Student: The target is large ribosomal subunit protein uL11: MAKKVQAYVKLQVAAGMANPSPPVGPALGQQGVNIMEFCKAFNAKTDSIEKGLPIPVVITVYADRSFTFVTKTPPAAVLLKKAAGIKSGSGKPNKDKVGKISRAQLQEIAQTKAADMTGADIEAMTRSIEGTARSMGLVVED

The starting design is a 92-residue minibinder: EREFTKEERRLLRKAFDFIDAAREYYGLEPAKWSEKDKRIFIKYFKENIEDFREFFLKTRDKMKKEGKSPRKLERAFRKFEREHKKFKRENQ

Folding the sequences together gives this model.
């Protein structure tokens, strides 16, 4: 007998930092899910990821209060900000550059994102991430 | 809807201190707690200190592996743990 889905909970949770504080505790508590069971599983799954990195997660809650979840890699913009050491992008990216990023860094980000994408072409992903970097006001070097 | 008791406020303060110390290690801003969040915390987690202890121990061990002092986190957790024990005794 297939389990009936009760709800989907979509969050961004810092890698390794799932705990009962917001946003995790309140979101799951409202669904009757065992909050610490999720926190332990999420933290174990994200143990190898850079600590504190925001991880998109979709939690499927079933009618019997059990759950499954799927994690995704952080958005490219988040990874670019971390790699370039900036807090925010440019409001005028063609005129006001806010940082630099190397092509090696773009390729590393593409490799990280490949785990999240079906049929990943690393070169195509690198070009897409480069476009995102430029739209944020980053200068691409090398 | 009711006001928090003095004991509940102390427990929440220590929980905030502990959670924010852990968040600092992860490079995160202090947590924002709505009144609803606080009520869920008190209702659900007054019985669940052991899960917080497990989270504390793992975080402490990560800090030590990275050569970072866990003293602030340790102090905050001990205060939270002490207050939780008092809270359980007073509310049984």
């Amino acid at each position: 007998m297939a389990k009936k889905v009760q709800a989907y909970v979509k969050l961004q949770v810092a890698a390794g930092m799932a705990n009962p504080s917001p946003p995790v505790g309140p979101a799951l508590g409202q669904q009757g899910v065992n909050i610490m069971e999720f926190c332990k599983a999420f933290n174990a799954k994200t143990d190898s990821i850079e600590k504190g990195l925001p991880i998109p997660v979709v939690i499927t809650v079933y009618a019997d209060r059990s759950f499954t979840f799927v994690t995704k890699t952080p958005p490219a913009a988040v990874l670019l900000k971390k790699a370039a050491g900036i807090k925010s992008g440019s409001g005028k990216p063609n005129k006001d550059k806010v940082g630099k990023i190397s092509r090696a860094q773009l390729q590393e980000i593409a490799q990280t994102k490949a785990a999240d994408m079906t049929g990943a072409d690393i070169e195509a992903m690198t070009r897409s991430i480069e476009g995102t970097a430029r739209s944020m006001g980053l200068v691409v070097e090398d | 809807e009711r006001e928090f008791t003095k004991e509940e406020r102390r427990l929440l303060r220590k929980a905030f201190d502990f959670i924010d110390a852990a968040r600092e290690y992860y490079g995160l801003e202090p947590a924002k707690w709505s009144e609803k969040d606080k009520r869920i915390f008190i209702k659900y987690f007054k019985e669940n200190i052991e899960d917080f202890r497990e989270f504390f121990l793992k975080t402490r061990d990560k800090m030590k592996k990275e050569g970072k002092s866990p003293r602030k986190l340790e102090r905050a957790f001990r205060k939270f743990e002490r207050e939780h024990k008092k809270f359980k005794r007073e509310n049984q």

How does it sit?

Tutor: Every structure and effect on binding here is computed, not measured. Binder I19, Y26, L28, W33, F52 and F55 lie along the target loop running from M17 to P22. On binder helix 2, D37 and I40 cover target P26. Binder F45, D51 and E54 meet target I35, M36 and K40 respectively, the last pair forming a salt bridge.

Student: Binder Y26, in helix 1, rests against target M17. What does Y26Q do?

Tutor: Predicted binding is stronger, so this becomes the reference, the design that further mutations build on and are compared with. Glutamine keeps the contact and hydrogen-bonds to target N19, suggesting that an amide suits this loop.

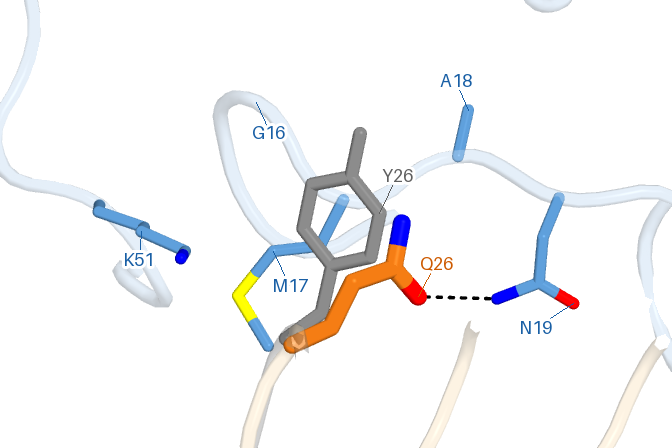
Y26Q near target M17 and N19, with the old side chain gray, the new one orange and target residues blue. Here and below, any dashes link polar atoms that lie close in one sampled model; the description keeps to bonds found in a majority of the models.

Student: Binder K36, in helix 2, grazes target Q30. What about K36F?

Tutor: It is predicted to weaken binding. The ring settles against target Q30, while binder K58 loses target K40. A greasy ring may gain little from covering a polar amide.

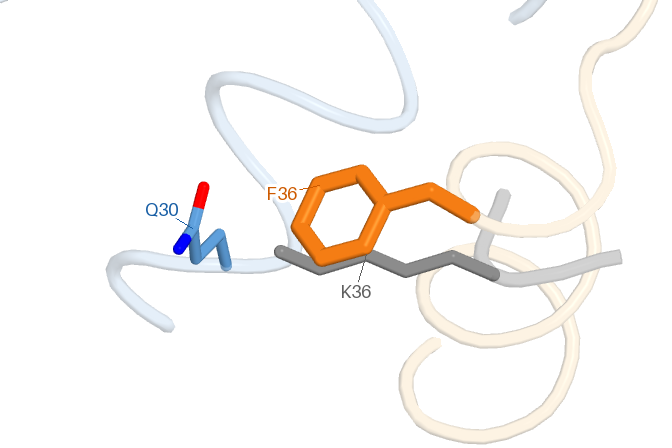
K36F beside target Q30.

Student: And K58N, where binder helix 3 leans on target K40?

Tutor: It is predicted to be harmless but no help, so the reference stays. Asparagine hardly reaches target K40, which suggests that this contact matters little.

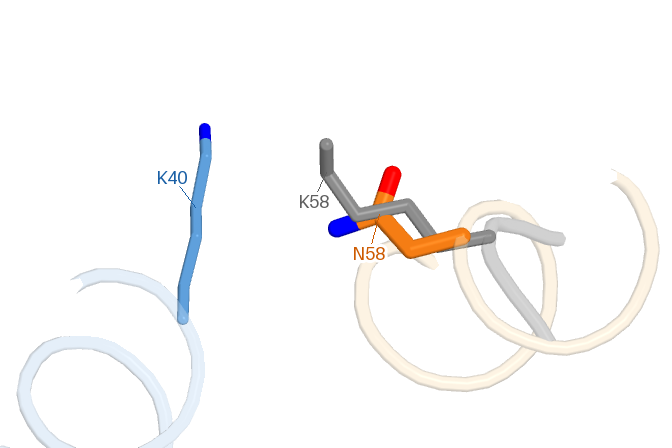
K58N beside target K40.

Student: Binder L28 touches target M17, binder D37 meets target P22 and P26, and binder D51 contacts target M36 and hydrogen-bonds to target N34. How does L28S+D37L+D51L fare?

Tutor: Predicted binding is much weaker, with no reliable placement of the binder. Leucine cannot supply the side-chain bond to target N34, which may contribute, but the three effects cannot be separated.

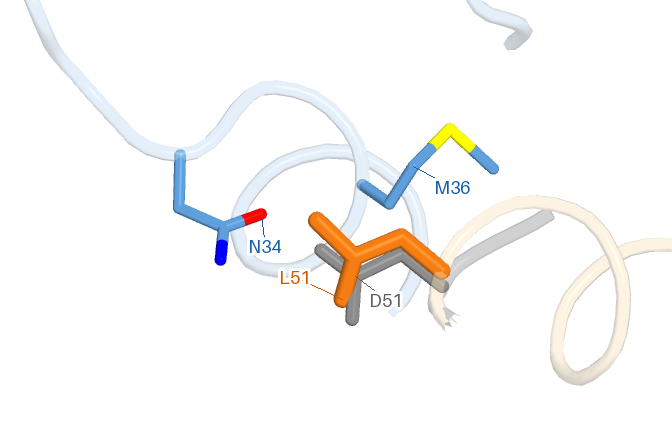
D51L overlaid on the reference pose, near target N34 and M36.

Student: Binder loop residue A31 skims target S21 and P22. What happens with A31D?

Tutor: That design is far inferior by the score, and its position on the target is uncertain. Perhaps a larger, charged group lacks room or access to water so near the target loop.

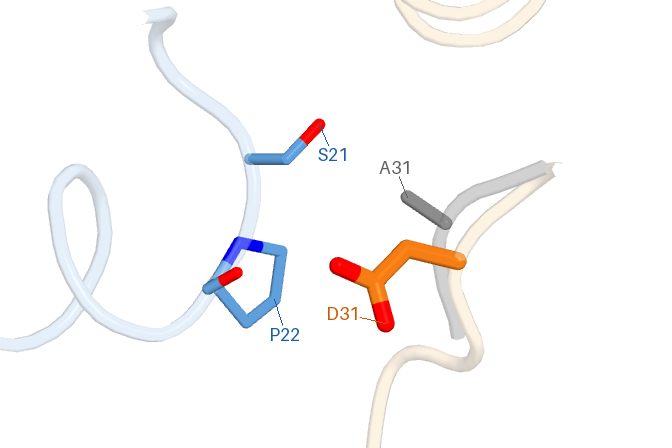
A31D near target S21 and P22.

Student: What of R23H+K36S+I40N? Binder R23 lies against target N19 and hydrogen-bonds to target S21. Binder K36 brushes target Q30, and binder I40 covers target P26, G29 and Q30.

Tutor: The combination is predicted to be very harmful and yields no dependable pose. Losing arginine's reach or isoleucine's nonpolar cover of the target helix could explain it, though neither is isolated here.

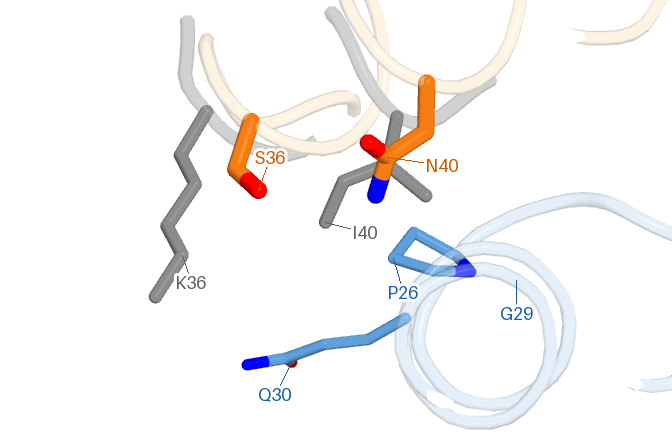
I40N and K36S overlaid on the reference pose, near target P26, G29 and Q30.

Student: Binder A22, in helix 1, has no consistent target contact. What does A22V do?

Tutor: It is predicted to strengthen binding and joins the reference. Valine just brushes target N19, while binder R23 loses target N19 and binder D37 loses target P22. These contacts do not explain the gain.

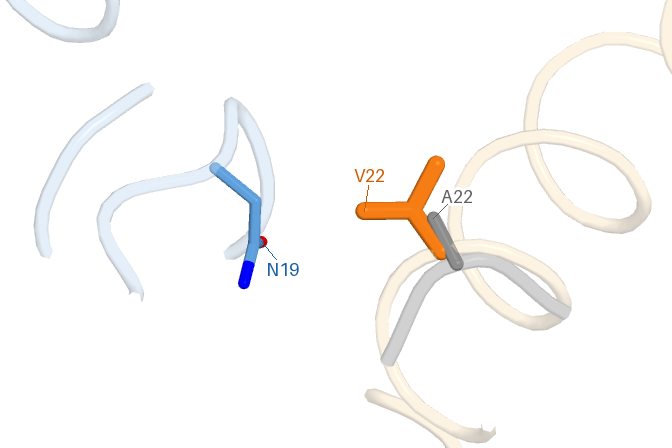
A22V beside target N19.

Student: Binder W33 sits in a loop against target S21 and P22. How about W33K?

Tutor: Predicted binding is far weaker. Lysine finds no lasting contact, although binder F41 picks up target S21, P22 and P26. Aromatic rings stack well on proline, and a flexible, charged chain probably cannot substitute.

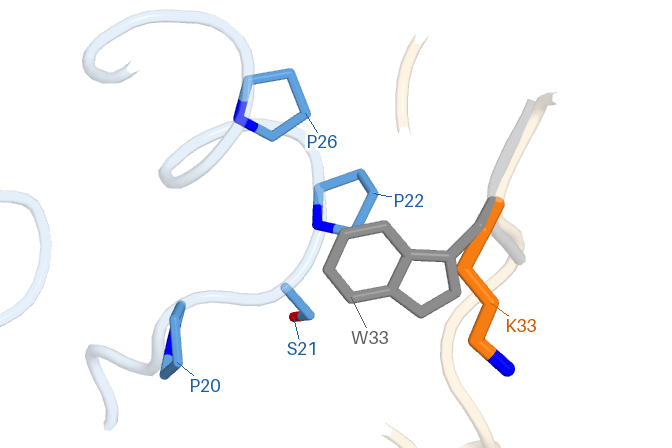
W33K near target P20, S21, P22 and P26.

Student: And W33Y+F41P+F52L? Besides that tryptophan, it changes binder F41, which touches target P20, G25 and I35, and binder F52, which touches target M36.

Tutor: By the score, it is greatly inferior. Tyrosine keeps the tryptophan's partners, but proline makes no stable contact and leucine only grazes target P20 and M36. Binder Y44 also loses its hydrogen bond to target N34. Reduced aromatic packing and a proline disturbing helix 2 are both plausible causes.

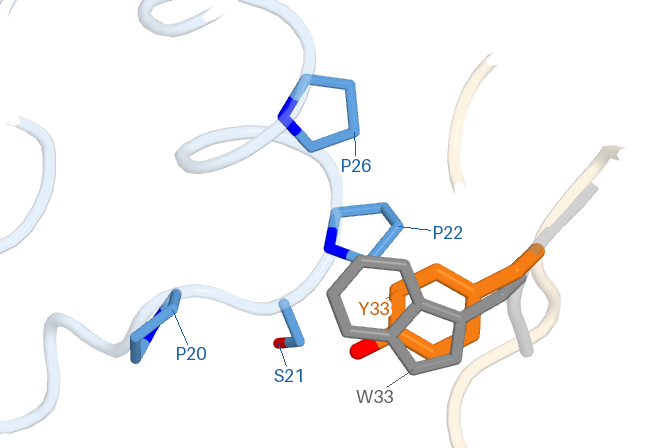
W33Y near target P20, S21, P22 and P26.

Student: Binder R23, in helix 1, still hydrogen-bonds to target S21. What does R23K give?

Tutor: Much weaker predicted binding, without a trustworthy pose. Since the charge is unchanged, the likely requirement is arginine's longer reach or its flat, hydrogen-bonding guanidinium group.

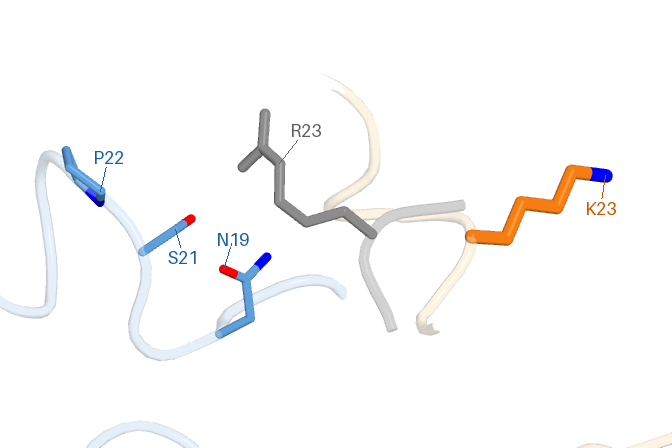
R23K overlaid on the reference pose, near target N19, S21 and P22.

Student: Binder I19 meets target P20 and S21, binder W33 target S21 and P22, and binder D37 target P26. What about I19T+W33M+D37M?

Tutor: This is predicted to weaken binding greatly, and the binder cannot be placed with confidence. All three positions face target prolines, so poorer packing there is plausible, but no single mutation can be blamed.

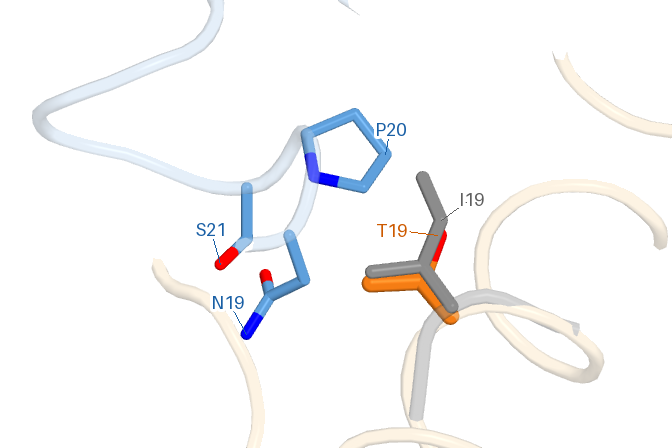
I19T overlaid on the reference pose, near target N19, P20 and S21.

Student: How does L28S+Y44N+K58D do? Binder L28 touches target M17, and binder K58 target K40. Binder Y44, in helix 2, contacts target I35 and M36, hydrogen-bonding to target N34 and the target M36 backbone.

Tutor: It is superior by the score, and all three mutations enter the reference. Serine skims target M17, asparagine rests on target G29, and aspartate has no regular partner. Meanwhile, binder Q26 gains a hydrogen bond to the target A18 backbone, and binder R23 and D37 regain target N19 and P22 respectively. The binder may sit better on the target loop, though the credit belongs to the set.

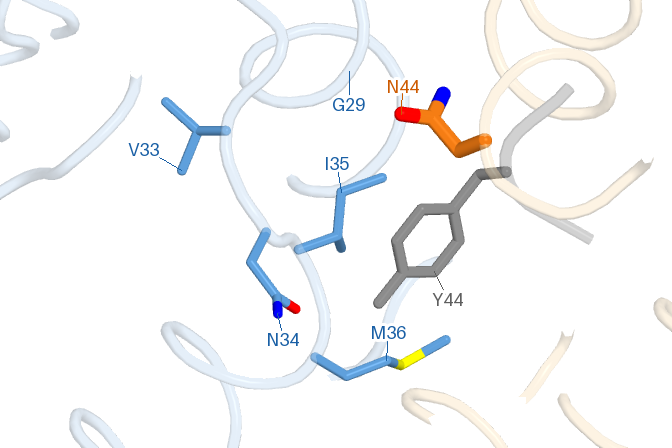
Y44N near target G29, N34, I35 and M36.

Student: Binder Q26 now touches target M17 and bonds to target A18 and N19. Binder S28 skims target M17, and binder W33 covers target S21 and P22. What of Q26Y+S28N+W33Y?

Tutor: Predicted binding is much weaker. Binder Y26 touches target M17 and N19 without hydrogen bonds, and binder Y33 keeps only target P22. Binder N28 bonds to target S21, while binder R23 loses that bond. The disrupted polar network may be responsible.

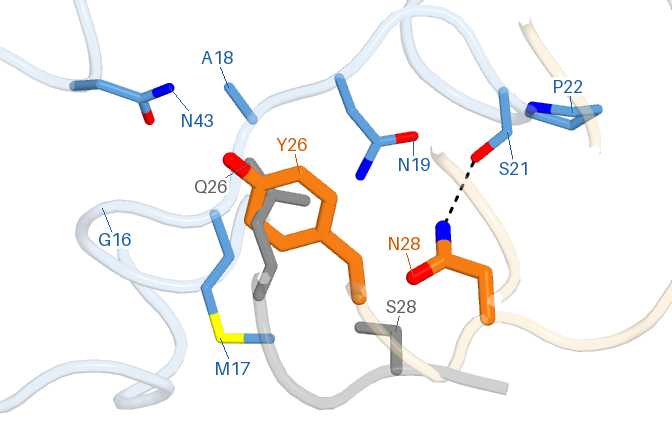
Q26Y and S28N near target M17, A18, N19 and S21.

Student: Binder V22 brushes target N19, binder N44 meets target G29, and binder F55, in helix 3, spans target N19, M36, C39 and K40. What happens with V22I+N44Y+F55S?

Tutor: Together they are predicted to be very harmful. Isoleucine still only brushes target N19, tyrosine contacts target I35 and bonds to its backbone, and serine retains just target M36. Losing the ring that bridges the target's loop and helix is a likely cause, though it is not tested alone.

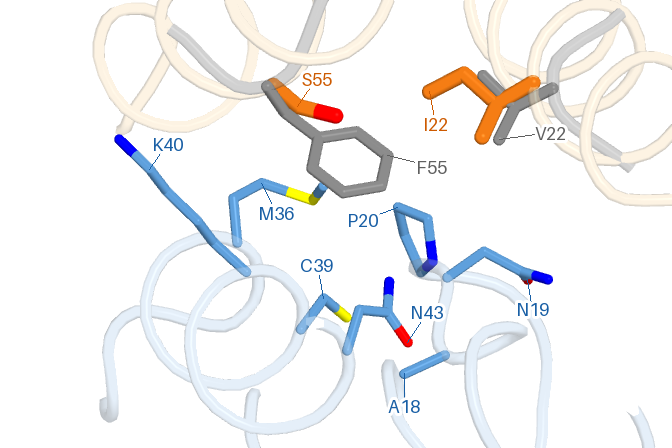
F55S and V22I near target N19, M36, C39 and K40.

Student: What about Q26N, given that glutamine's contacts with target M17, A18 and N19?

Tutor: Predicted binding is about the same, and the reference keeps glutamine. Asparagine holds on to target M17 but hydrogen-bonds to target K51 instead, which may offset the bonds it gives up.

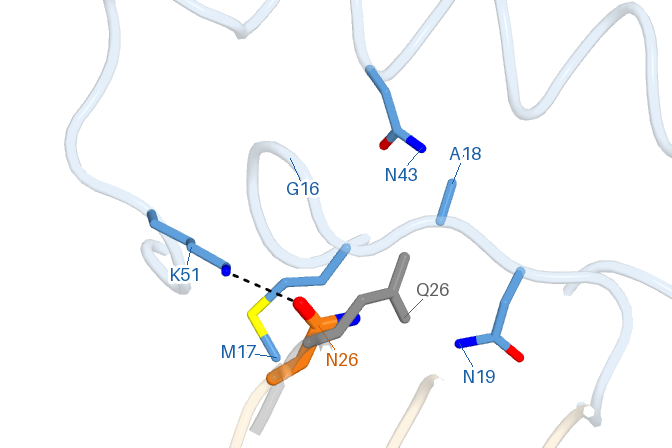
Q26N near target M17, A18, N19 and K51.

Student: And I19E+R23L+E54K? Binder I19 rests on target P20, binder R23 engages target N19 and S21, and binder E54 grazes target K40.

Tutor: The design is far inferior by the score, with no convincing pose. It puts a charge beside a proline, removes arginine's hydrogen bond and brings two lysines together. Any of these could contribute.

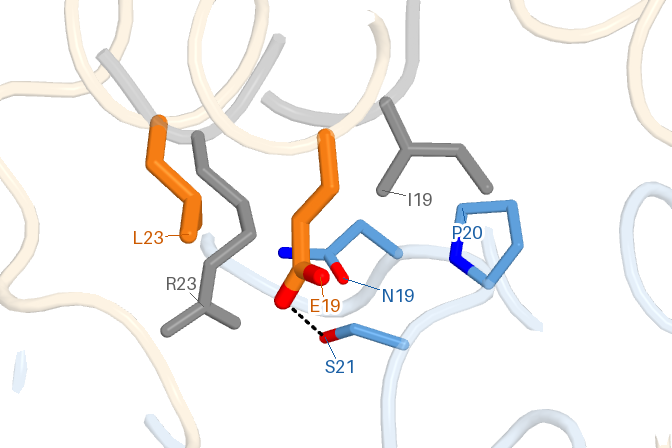
I19E and R23L near target N19, P20 and S21.

Student: How does Q26V fare in place of the glutamine facing target M17, A18 and N19?

Tutor: It is predicted to weaken binding. Valine touches only target M17, and binder R23 loses target N19. Nonpolar contact alone apparently cannot replace the amide's hydrogen bonds.

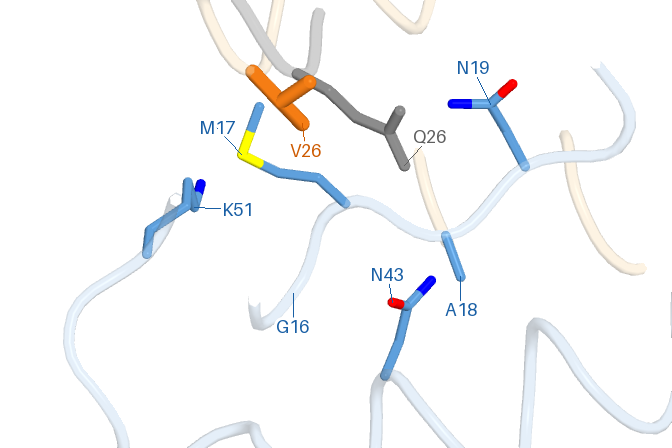
Q26V near target M17, A18 and N19.

Student: And Q26Y alone, at that same site?

Tutor: Predicted binding is far weaker. Tyrosine lies against target M17 and N19 without hydrogen-bonding, while binder R23 loses target N19 and binder F55 loses target K40. Both amides find bonding partners here, whereas valine and tyrosine do not, and the ring's bulk may add to the cost.

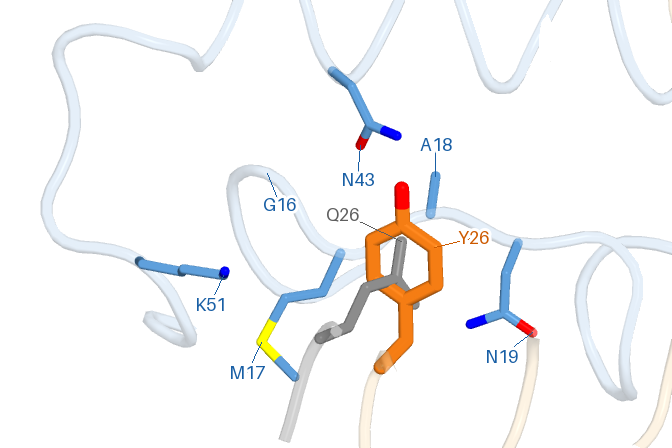
Q26Y near target M17, A18 and N19.

Student: Which design ranks highest overall?

Tutor: The one carrying A22V+Y26Q+L28S+Y44N+K58D. Its predicted binding is far stronger than the starting design's, and its interface is modelled with confidence.

Its sequence is: EREFTKEERRLLRKAFDFIDAVREYQGSEPAKWSEKDKRIFIKNFKENIEDFREFFLDTRDKMKKEGKSPRKLERAFRKFEREHKKFKRENQ

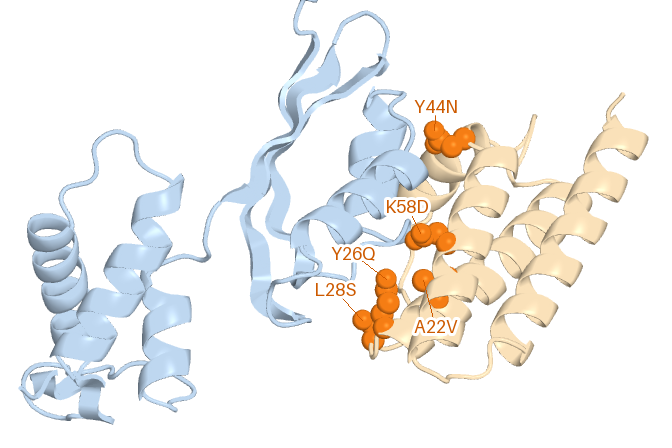
The whole final complex, with the target pale blue, the binder pale orange and side chains that differ from the start as orange spheres.

Student: So what does this target want from a binder?

Tutor: The predictions favor hydrogen bonds to the target's M17 to P22 loop, surrounded by close packing. Single mutations give the clearest evidence: arginine at binder position 23 for target S21, an amide at binder 26 beside target M17, and tryptophan at binder 33 against target P22. Valine is also preferred to alanine at binder 22, for unclear reasons.

Combined mutations suggest, less firmly, keeping nonpolar binder I19 and I40 against target P20 and P26, aromatic binder F52 and F55 around target M36, and binder D37, F41 and D51. Small polar residues are accommodated together at binder 28, 44 and 58.

On the binder, the predictions disfavor lysine at 23 or 33, valine or tyrosine at 26, aspartate at 31 and phenylalanine at 36.